# Fitting a helical minibinder to SecB

The surface of SecB that this binder covers is a largely nonpolar patch formed by two helices, with a loop from near the start of the chain along one side. SecB is a bacterial protein-export chaperone, and the binder is an 80-residue helical miniprotein. Every structure and binding effect here is a computed estimate that experiments would have to confirm.

Target sequence: MNDSIPPIVADPNSVTPSNLPVMVHAQYVKDASFENPGAPQSLKGGQDQPKMDVNITLDAKPLEDPQVKSLYEVSIRLSARAFRGDQTIYIAEILYGVAVSMPNVAEEHHHPLLLVEMPKLAFPFARKVLADLIQDGGYPPLLLGPVDFAAMYLERFAKKDPEAATKQA

Starting binder: PSQEEWQKAQEQMRELFELARRIRAARKNGDPAVGELEKEYERRAKELKEVAKKFAESGYKPVASMISLYLILLKIMLEQ

Co-folded model of the target and the binder:
């Protein structure tokens, strides 16, 4: 065993149990786009590393199917814009979908399962698709770091239940 | 909820996950300590259920749902 490998910093998602109570029916790219407006000049060496704007958007929608109950599509939209000053180098965006059902999960748990736990499992695949797209555009692949999906969930949804808020206001 | 309250709950969840891993290892190895580990797991799981209940009663149902789901996932892990 090679002892020179540095310790791995804990991924905020590393404590997720690996066996989710879901059935995954399909995974797919719903949309992919790449814009390379300054090519070929933007590909020349000897330039500063571009800066990156990255945006991640999660969604879940119910799907109707006569044979499958509790069917949803979880989607991850990944957008990356590379730039130098005011010059856009590239814009890459993908929308990645997972069709999933959870027939043995009580409805009260569906929301966090779809918007925290499913993104934890799907994100590595979605980020590889984005990295491959950027590489096909002639640029080094963008290696997105770990994402704290629980924190994203709380930021988006953790405001108080309106019914309970009347106790404090 | 406050970031501090959520951070405390996350640490309880992390500790319970680690205990679940120890239980699985103890079962695989025939470790006689497994019974004590399982009792401690049940105690901590009950505590975390009360944490989720308090979040729900304070109007933080999404946080409570997330904690409750985690407990279900751990139970599934231990049953396999």
């Amino acid at each position: 065993m090679n002892d020179s490998i540095p310790p791995i910093v804990a991924d905020p998602n590393s404590v997720t149990p690996s066996n989710l109570p879901v059935m995954v029916h399909a995974q797919y790219v719903k949309d992919a786009s790449f814009e390379n407006p300054g090519a070929p000049q933007s590909l020349k060496g000897g330039q500063d590393q571009p800066k990156m704007d990255v945006n991640i958007t999660l969604d879940a929608k119910p799907l109707e199917d006569p044979q499958v109950k509790s069917l949803y599509e979880v989607s991850i939209r990944l957008s990356a814009r590379a730039f130098r000053g005011d010059q856009t180098i590239y814009i890459a965006e993908i929308l990645y979908g997972v069709a999933v059902s959870m027939p043995n999960v009580a409805e009260e748990h569906h929301h966090p399962l779809l918007l925290v736990e499913m993104p934890k499992l799907a994100f590595p695949f979605a980020r590889k698709v984005l990295a491959d797209l950027i590489q096909d555009g002639g640029y080094p692949p963008l290696l997105l770091g770990p994402v704290d999906f629980a924190a994203m969930y709380l930021e988006r949804f953790a405001k108080k239940d309106p019914e309970a808020a009347t106790k404090q206001a | 909820p406050s970031q501090e309250e959520w951070q405390k709950a996350q640490e309880q969840m992390r500790e319970l996950f680690e205990l679940a891993r120890r239980i699985r290892a103890a079962r695989k190895n025939g470790d006689p300590a497994v019974g004590e580990l399982e009792k401690e797991y049940e105690r901590r799981a009950k505590e975390l259920k009360e944490v989720a209940k308090k979040f729900a009663e304070s109007g933080y149902k999404p946080v409570a749902s997330m904690i409750s789901l985690y407990l279900i996932l751990l139970k599934i892990m231990l049953e396999q």

One SecB helix presents His109, Pro112 and Leu113, the other Ala150, Tyr153, Leu154 and Phe157, and the loop adds Val15, Leu20 and Pro21. The binder lays its third helix across them, with its first helix alongside. All mutations are in the binder. Each candidate is built on and compared with the working design, the best so far.

## Helix 3 and its flanks

What does Gln10→His/Ser65→Ala do to the starting binder?

Prediction: Binding is stronger, and this becomes the working design. Ala65 gives up serine's hydrogen bond to the backbone of SecB's Glu108 but still rests on Pro112, whose nonpolar ring suits a methyl group. His10 grazes the target's Asp148, where glutamine had no steady contact. The binder's Tyr70 and Met77 also pick up contacts with the SecB loop, so the gain has several possible sources.

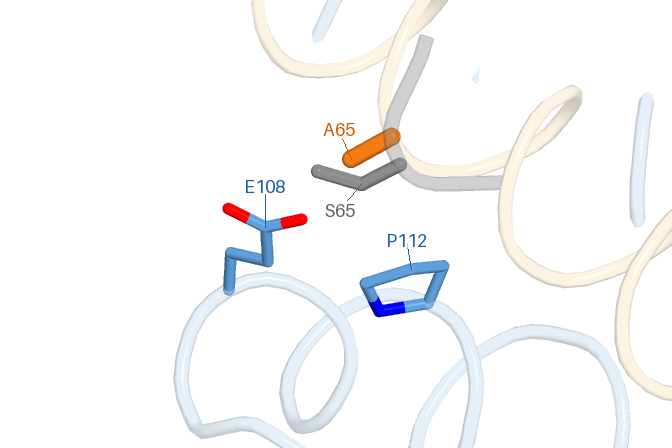
Ser65→Ala beside SecB's Glu108 and Pro112, with the old side chain in gray, the new one in orange and target residues in blue. In every panel, a dashed line is a polar contact in that particular model; the text goes by what most predictions agree on, which may be fewer bonds.

How does Glu57→Tyr/Met66→Arg compare?

Prediction: It is a far poorer predicted binder, with no reliable placement on SecB. Glu57 only brushed the target, whereas Met66 lay among SecB's Pro112, Ala150, Tyr153 and Leu154. Burying a charge in that nonpolar hollow is the likelier problem.

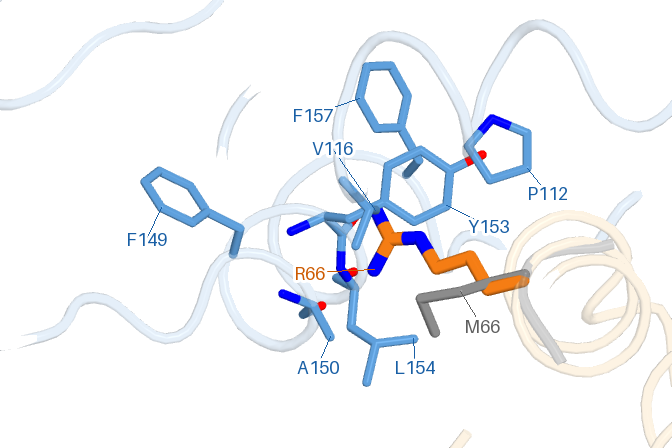
Met66→Arg overlaid on the earlier pose, near SecB's Pro112, Val116, Tyr153 and Leu154.

What happens with Ser58→Ala/Ile76→Arg?

Prediction: A gain, and both mutations are carried forward. Arg76 packs against SecB's Pro21 as isoleucine did and adds a hydrogen bond to the backbone of Asn19. A long side chain with a polar tip plausibly suits this exposed loop. Ala58 loses serine's faint target contacts, and the binder's Phe17, Tyr70 and Met77 let go of the loop. The new hydrogen bond is an appealing explanation, but its effect is not isolated.

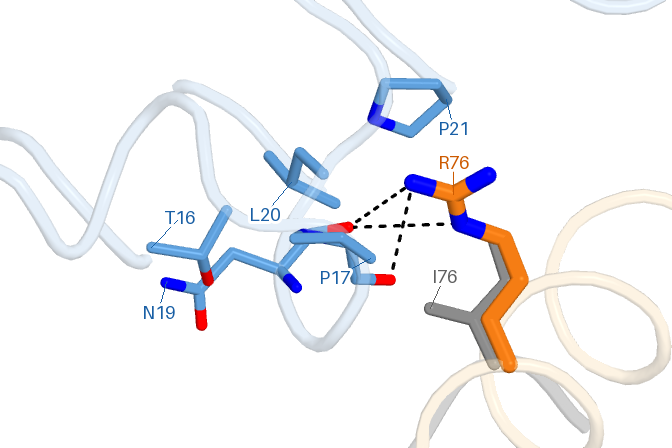
Ile76→Arg near SecB's Asn19 and Pro21, with the old binder overlaid on the new pose.

## The middle of the patch

Does Ala65→Gly/Met66→Leu change anything?

Prediction: Binding is about the same, so the working design stays. The pose shifts, and Gly65 only skims the SecB proline that alanine packed against. Leu66 keeps methionine's contacts with the target's Pro112, Val116, Tyr153 and Leu154, missing only Ala150. The hollow seems to accept either nonpolar side chain.

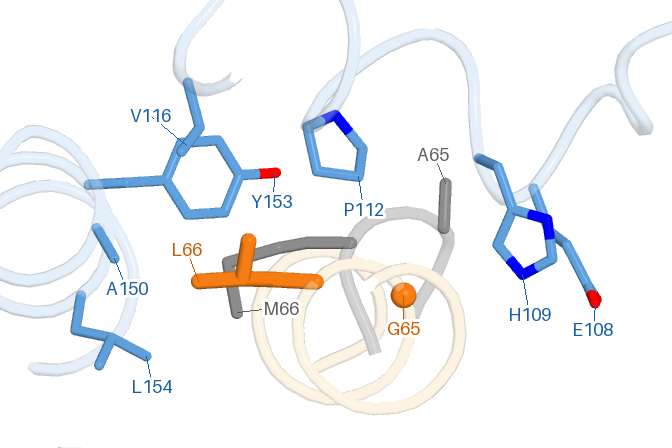
Ala65→Gly/Met66→Leu beside SecB's Pro112, Val116, Tyr153 and Leu154.

And His10→Tyr/Met66→Leu?

Prediction: There is no clear gain or loss, and the pair is set aside. In the working design, His10 now hydrogen-bonds to SecB's Asp148 and packs on Ala151 and Leu154. Tyrosine, another ring that can donate a hydrogen bond, does the same and also reaches Ala150. Leu66 retains all of methionine's partners.

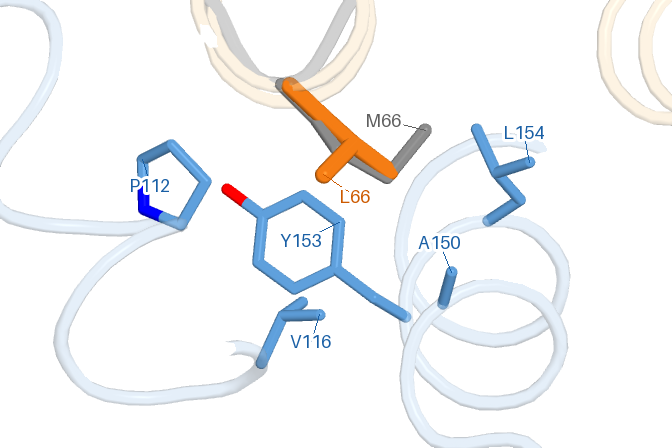
Met66→Leu among SecB's Pro112, Val116, Ala150, Tyr153 and Leu154, with the old binder overlaid on the new pose.

## Along the two SecB helices

What comes of Val63→Phe/Ile72→Thr?

Prediction: A large loss, leaving no dependable model of the complex. Val63 nestled against SecB's Leu154, Phe157 and Ala158, where a phenyl ring may not fit. Ile72 had only slight contact with the target's His109, which makes crowding at 63 the stronger suspect.

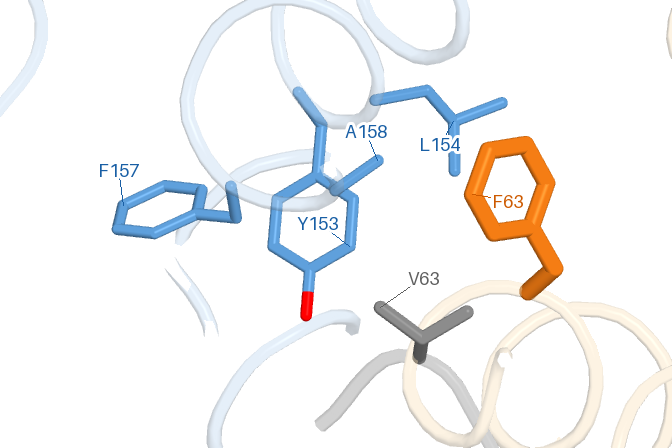
Val63→Phe near SecB's Tyr153, Leu154, Phe157 and Ala158.

How does Tyr60→Ile/Val63→Trp fare?

Prediction: Binding is much weaker, and the binder finds no settled position. Tyr60 rested on SecB's Ala158, so trimming it could contribute. However, this is again a bulky aromatic in place of Val63, consistent with a spot that has little spare room.

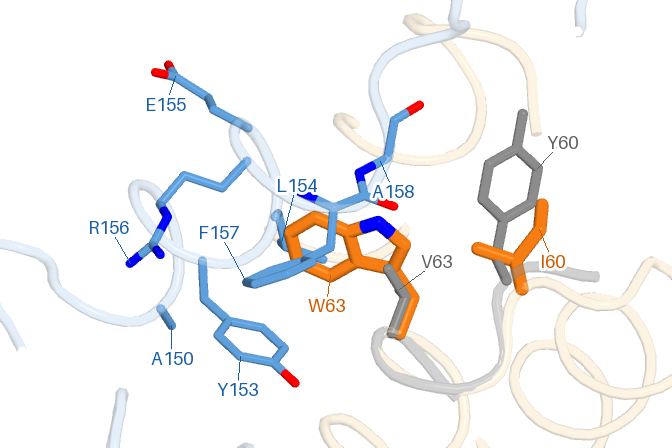
Tyr60→Ile/Val63→Trp overlaid on the earlier pose, near SecB's Leu154, Phe157 and Ala158.

## The ends and center of helix 3

What about Lys61→Pro/Arg76→Ile?

Prediction: This is a much poorer predicted binder, whose placement is uncertain. Ile76 cannot make arginine's hydrogen bond to SecB's Asn19, but earlier designs docked with isoleucine there. Lys61 had no steady target contact, so the contacts alone do not explain so large a loss. A proline directly before the binder's Pro62 may distort the start of helix 3.

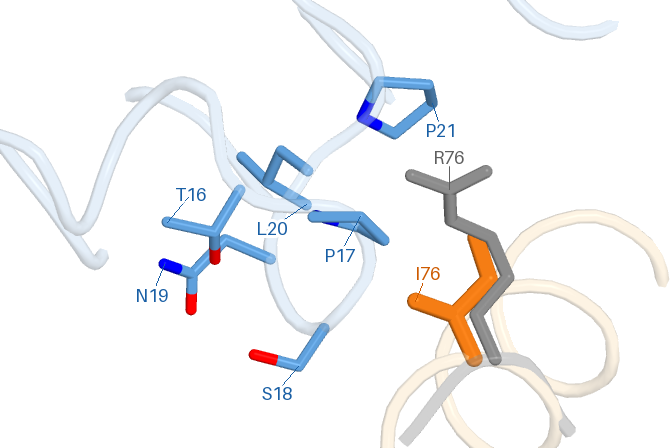
Arg76→Ile overlaid on the earlier pose, near SecB's Pro17, Asn19 and Pro21.

Where does Ala65→Val/Met66→Leu land?

Prediction: Binding is weaker. Val65 touches SecB's His109 as well as Pro112, but the pose shifts and Leu66 holds only Val116 and Leu154. The binder's His10 also loses its hydrogen bond to Asp148. Since Leu66 was tolerated in other pairings, the branched valine probably nudges the helix out of its seat.

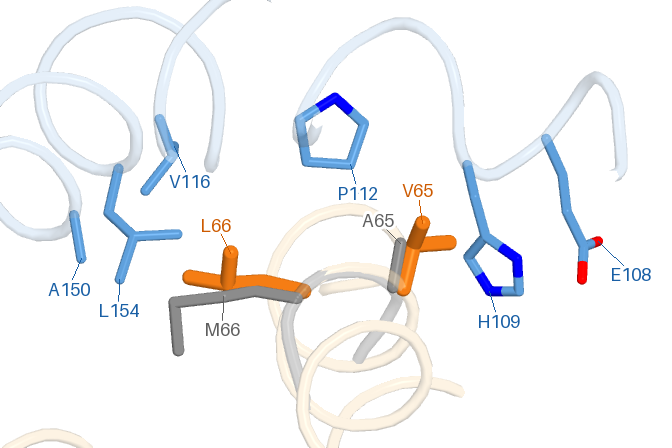
Ala65→Val/Met66→Leu near SecB's His109, Pro112, Val116 and Leu154, with the old binder overlaid on the new pose.

Does Ile72→Leu/Gln80→Ser matter?

Prediction: Binding is essentially unchanged, and neither mutation is kept. Leu72 sits more firmly on SecB's His109, while Ser80 grazes Asn19 as glutamine grazed Ser18. In the shifted pose, the binder's Met77 gains the target's Pro17, but Trp6 leaves Ala158 and His10 loses its hydrogen bond. These changes may offset one another.

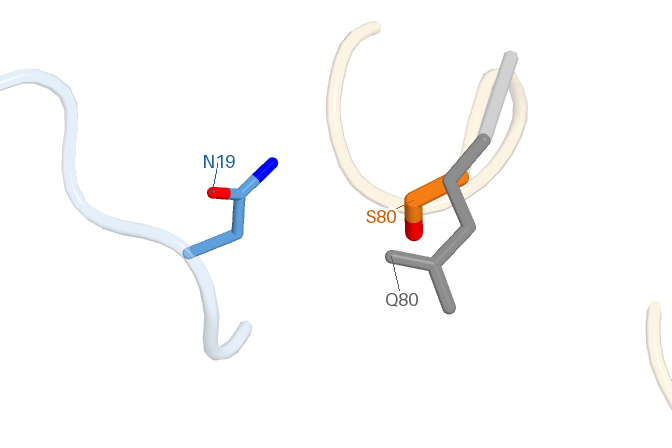
Gln80→Ser near SecB's Asn19, with the old binder overlaid on the new pose.

## The face opposite SecB's Pro112

What is the effect of Ala65→Glu/Tyr70→His?

Prediction: A large loss, with no trustworthy bound arrangement. Glutamate brings bulk and charge to alanine's spot against SecB's Pro112, close to the acidic Glu108. Tyr70 only brushed the target's Glu117 and Lys120, so position 65 is the more plausible cause.

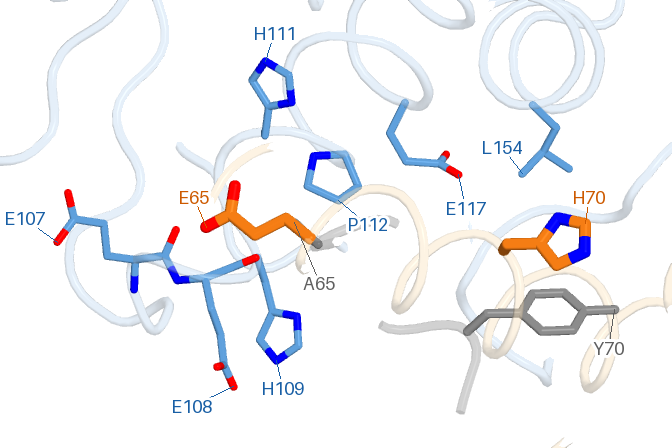
Ala65→Glu/Tyr70→His near SecB's Glu108, His109, Pro112 and Glu117.

How does SecB take to Leu69→Arg/Ile72→Gln?

Prediction: Binding is far weaker, and no convincing complex forms in the model. Leu69 covered the target's His109, Pro112 and Leu113, with Ile72 at the fringe. Making both polar likely strips away nonpolar packing and leaves a charge poorly exposed to water.

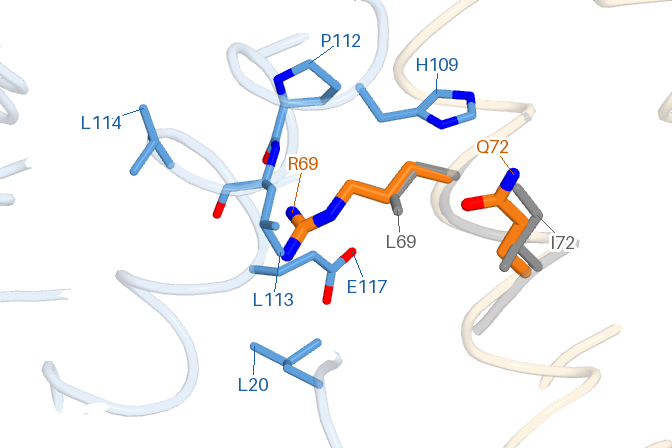
Leu69→Arg/Ile72→Gln overlaid on the earlier pose, near SecB's His109, Pro112 and Leu113.

What does Met66→His/Gln80→Lys bring?

Prediction: The candidate is a far poorer predicted binder and cannot be placed reliably. Gln80 hardly met the target, so suspicion falls on the rigid, polar histidine in the hollow Met66 filled. Together with the arginine and leucine variants, this suggests that position 66 needs a nonpolar side chain.

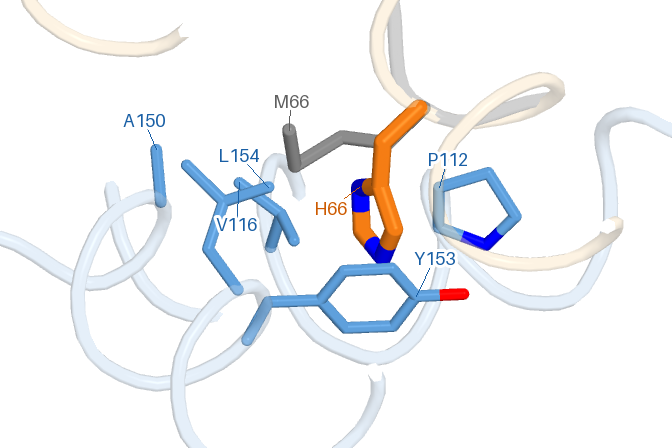
Met66→His overlaid on the earlier pose, among SecB's Pro112, Val116, Ala150, Tyr153 and Leu154.

## The SecB loop and the rim of the patch

What follows from Leu73→Gly/Arg76→Asn?

Prediction: Binding drops sharply, and the pose is left unresolved. Leu73 bridged SecB's Leu20, Pro21 and Glu117. Glycine removes that side chain and tends to destabilize helices, while asparagine may be too short to reach the loop as Arg76 did. Both could loosen this end of the interface.

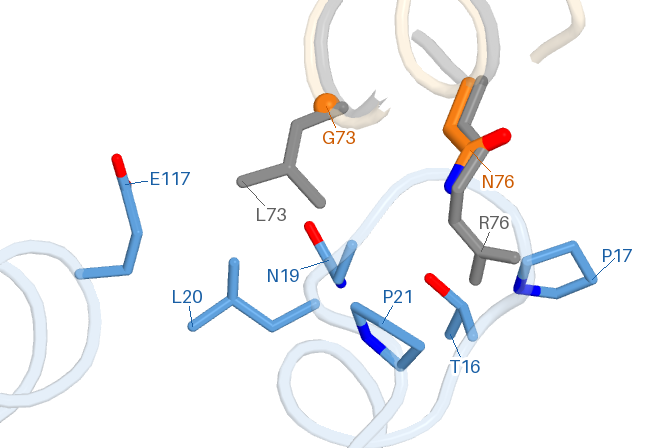
Leu73→Gly/Arg76→Asn overlaid on the earlier pose, near SecB's Asn19, Leu20, Pro21 and Glu117.

How does Pro62→Tyr/Tyr70→Asn perform?

Prediction: It is a poorer predicted binder. Tyr62 keeps proline's packing on SecB's Tyr153 and Phe157 and adds His111, but the backbone hydrogen bond to Tyr153 is gone. Asn70 has no steady contact. The pose shifts, parting the binder's Met66 from the target's Val116 and breaking the His10 hydrogen bond. The larger ring may disturb how the helix sits.

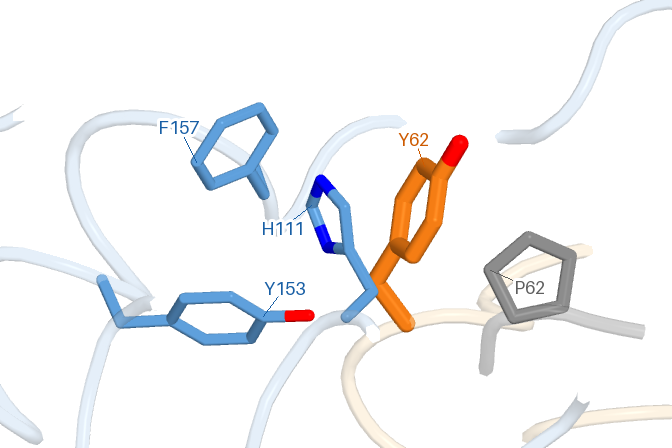
Pro62→Tyr beside SecB's His111, Tyr153 and Phe157.

What about Tyr60→Ile/Tyr70→Asn?

Prediction: Binding holds about level, and the working design is retained. Despite a shift in pose, Ile60 takes over tyrosine's contact with SecB's Ala158, and Asn70 lightly touches Glu117. That both are tolerated points toward Trp63 and Tyr62 as the main causes of the earlier losses involving these mutations.

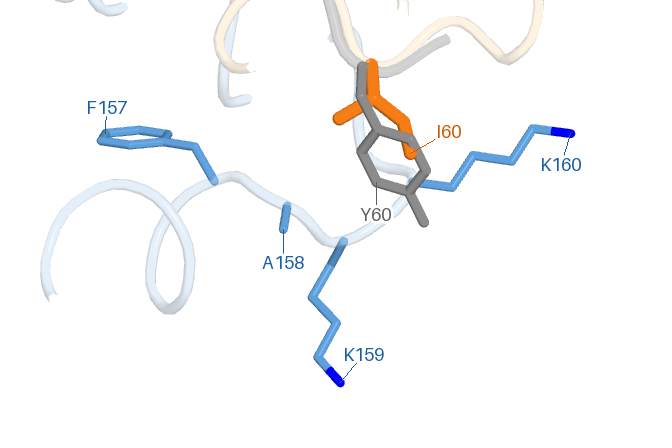
Tyr60→Ile near SecB's Phe157, Ala158 and Lys160, with the old binder overlaid on the new pose.

## Helix 1 and neighboring contacts

What does Phe17→Gln/Met66→Leu do?

Prediction: Binding is stronger, making this the new working design. Neither phenylalanine nor glutamine at 17 contacts SecB steadily, and Leu66 keeps methionine's partners except Ala150. The contacts do not explain the gain. Leu66 brought no improvement in its other pairings, so Gln17 or the combination may be responsible.

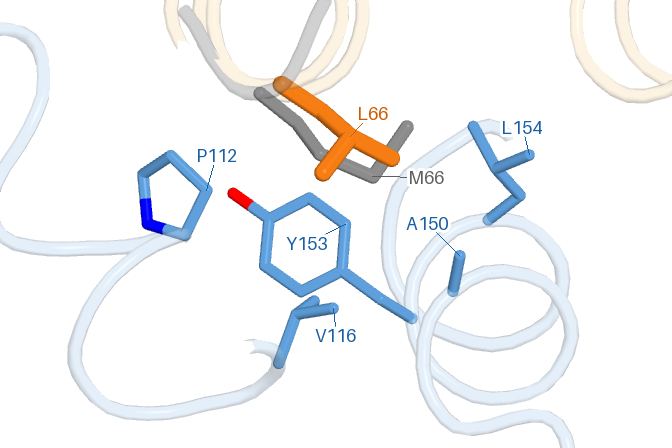
Met66→Leu among SecB's Pro112, Val116, Ala150, Tyr153 and Leu154.

And Trp6→Leu/Met77→Phe?

Prediction: A gain, and both mutations are kept. Leu6 touches only SecB's Ala158, whereas tryptophan also covered Leu154 and Glu155. Phe77 packs on the target's Val15, where methionine had no steady contact, and the binder's Leu74 joins it. This nonpolar cluster on the loop may be the source of the gain, though the two mutations were not tested separately.

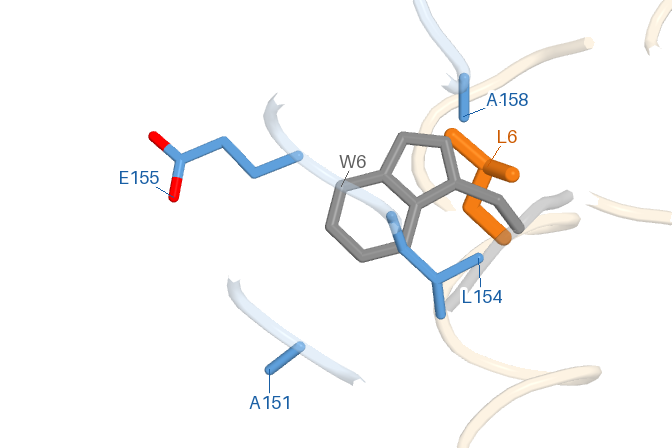
Trp6→Leu near SecB's Ala151, Leu154, Glu155 and Ala158.

## What SecB wants from a binder

The best design carries Trp6→Leu/Gln10→His/Phe17→Gln/Ser58→Ala/Ser65→Ala/Met66→Leu/Ile76→Arg/Met77→Phe. It is a far better predicted binder than the start, with a confidently modelled interface.

Final binder: PSQEELQKAHEQMRELQELARRIRAARKNGDPAVGELEKEYERRAKELKEVAKKFAEAGYKPVAALISLYLILLKRFLEQ

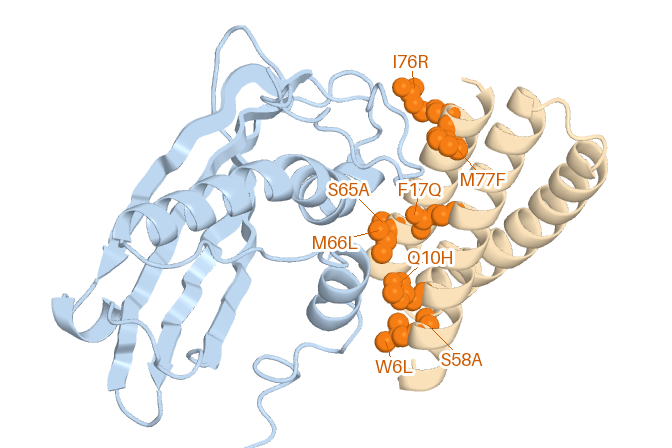
The whole final complex, with SecB in pale blue, the binder in pale orange and side chains that differ from the start as orange spheres.

The predictions favor a nonpolar stripe along the binder's third helix. Compact Pro62 and Val63 fit against the SecB helix bearing Tyr153, Leu154 and Phe157. Position 65 suits a small residue such as alanine opposite the target's Pro112. Leucine or methionine at 66 fills the hollow between the two SecB helices, while leucines at 69 and 73 extend the stripe toward the loop.

At the edges, the favored design mixes packing with hydrogen bonds. Its Leu74 and Phe77 cover SecB's Val15, and its Arg76 bonds to the backbone of Asn19. Histidine or tyrosine at binder position 10 can reach the target's Asp148. Binder positions 60, 70, 72 and 80 each accepted a substitution with little predicted effect.

The changes to avoid, as inferred from paired mutations, are charged or polar side chains at binder positions 66 and 69, aromatic bulk at 62 or 63, valine or glutamate at 65, proline at 61 and glycine at 73.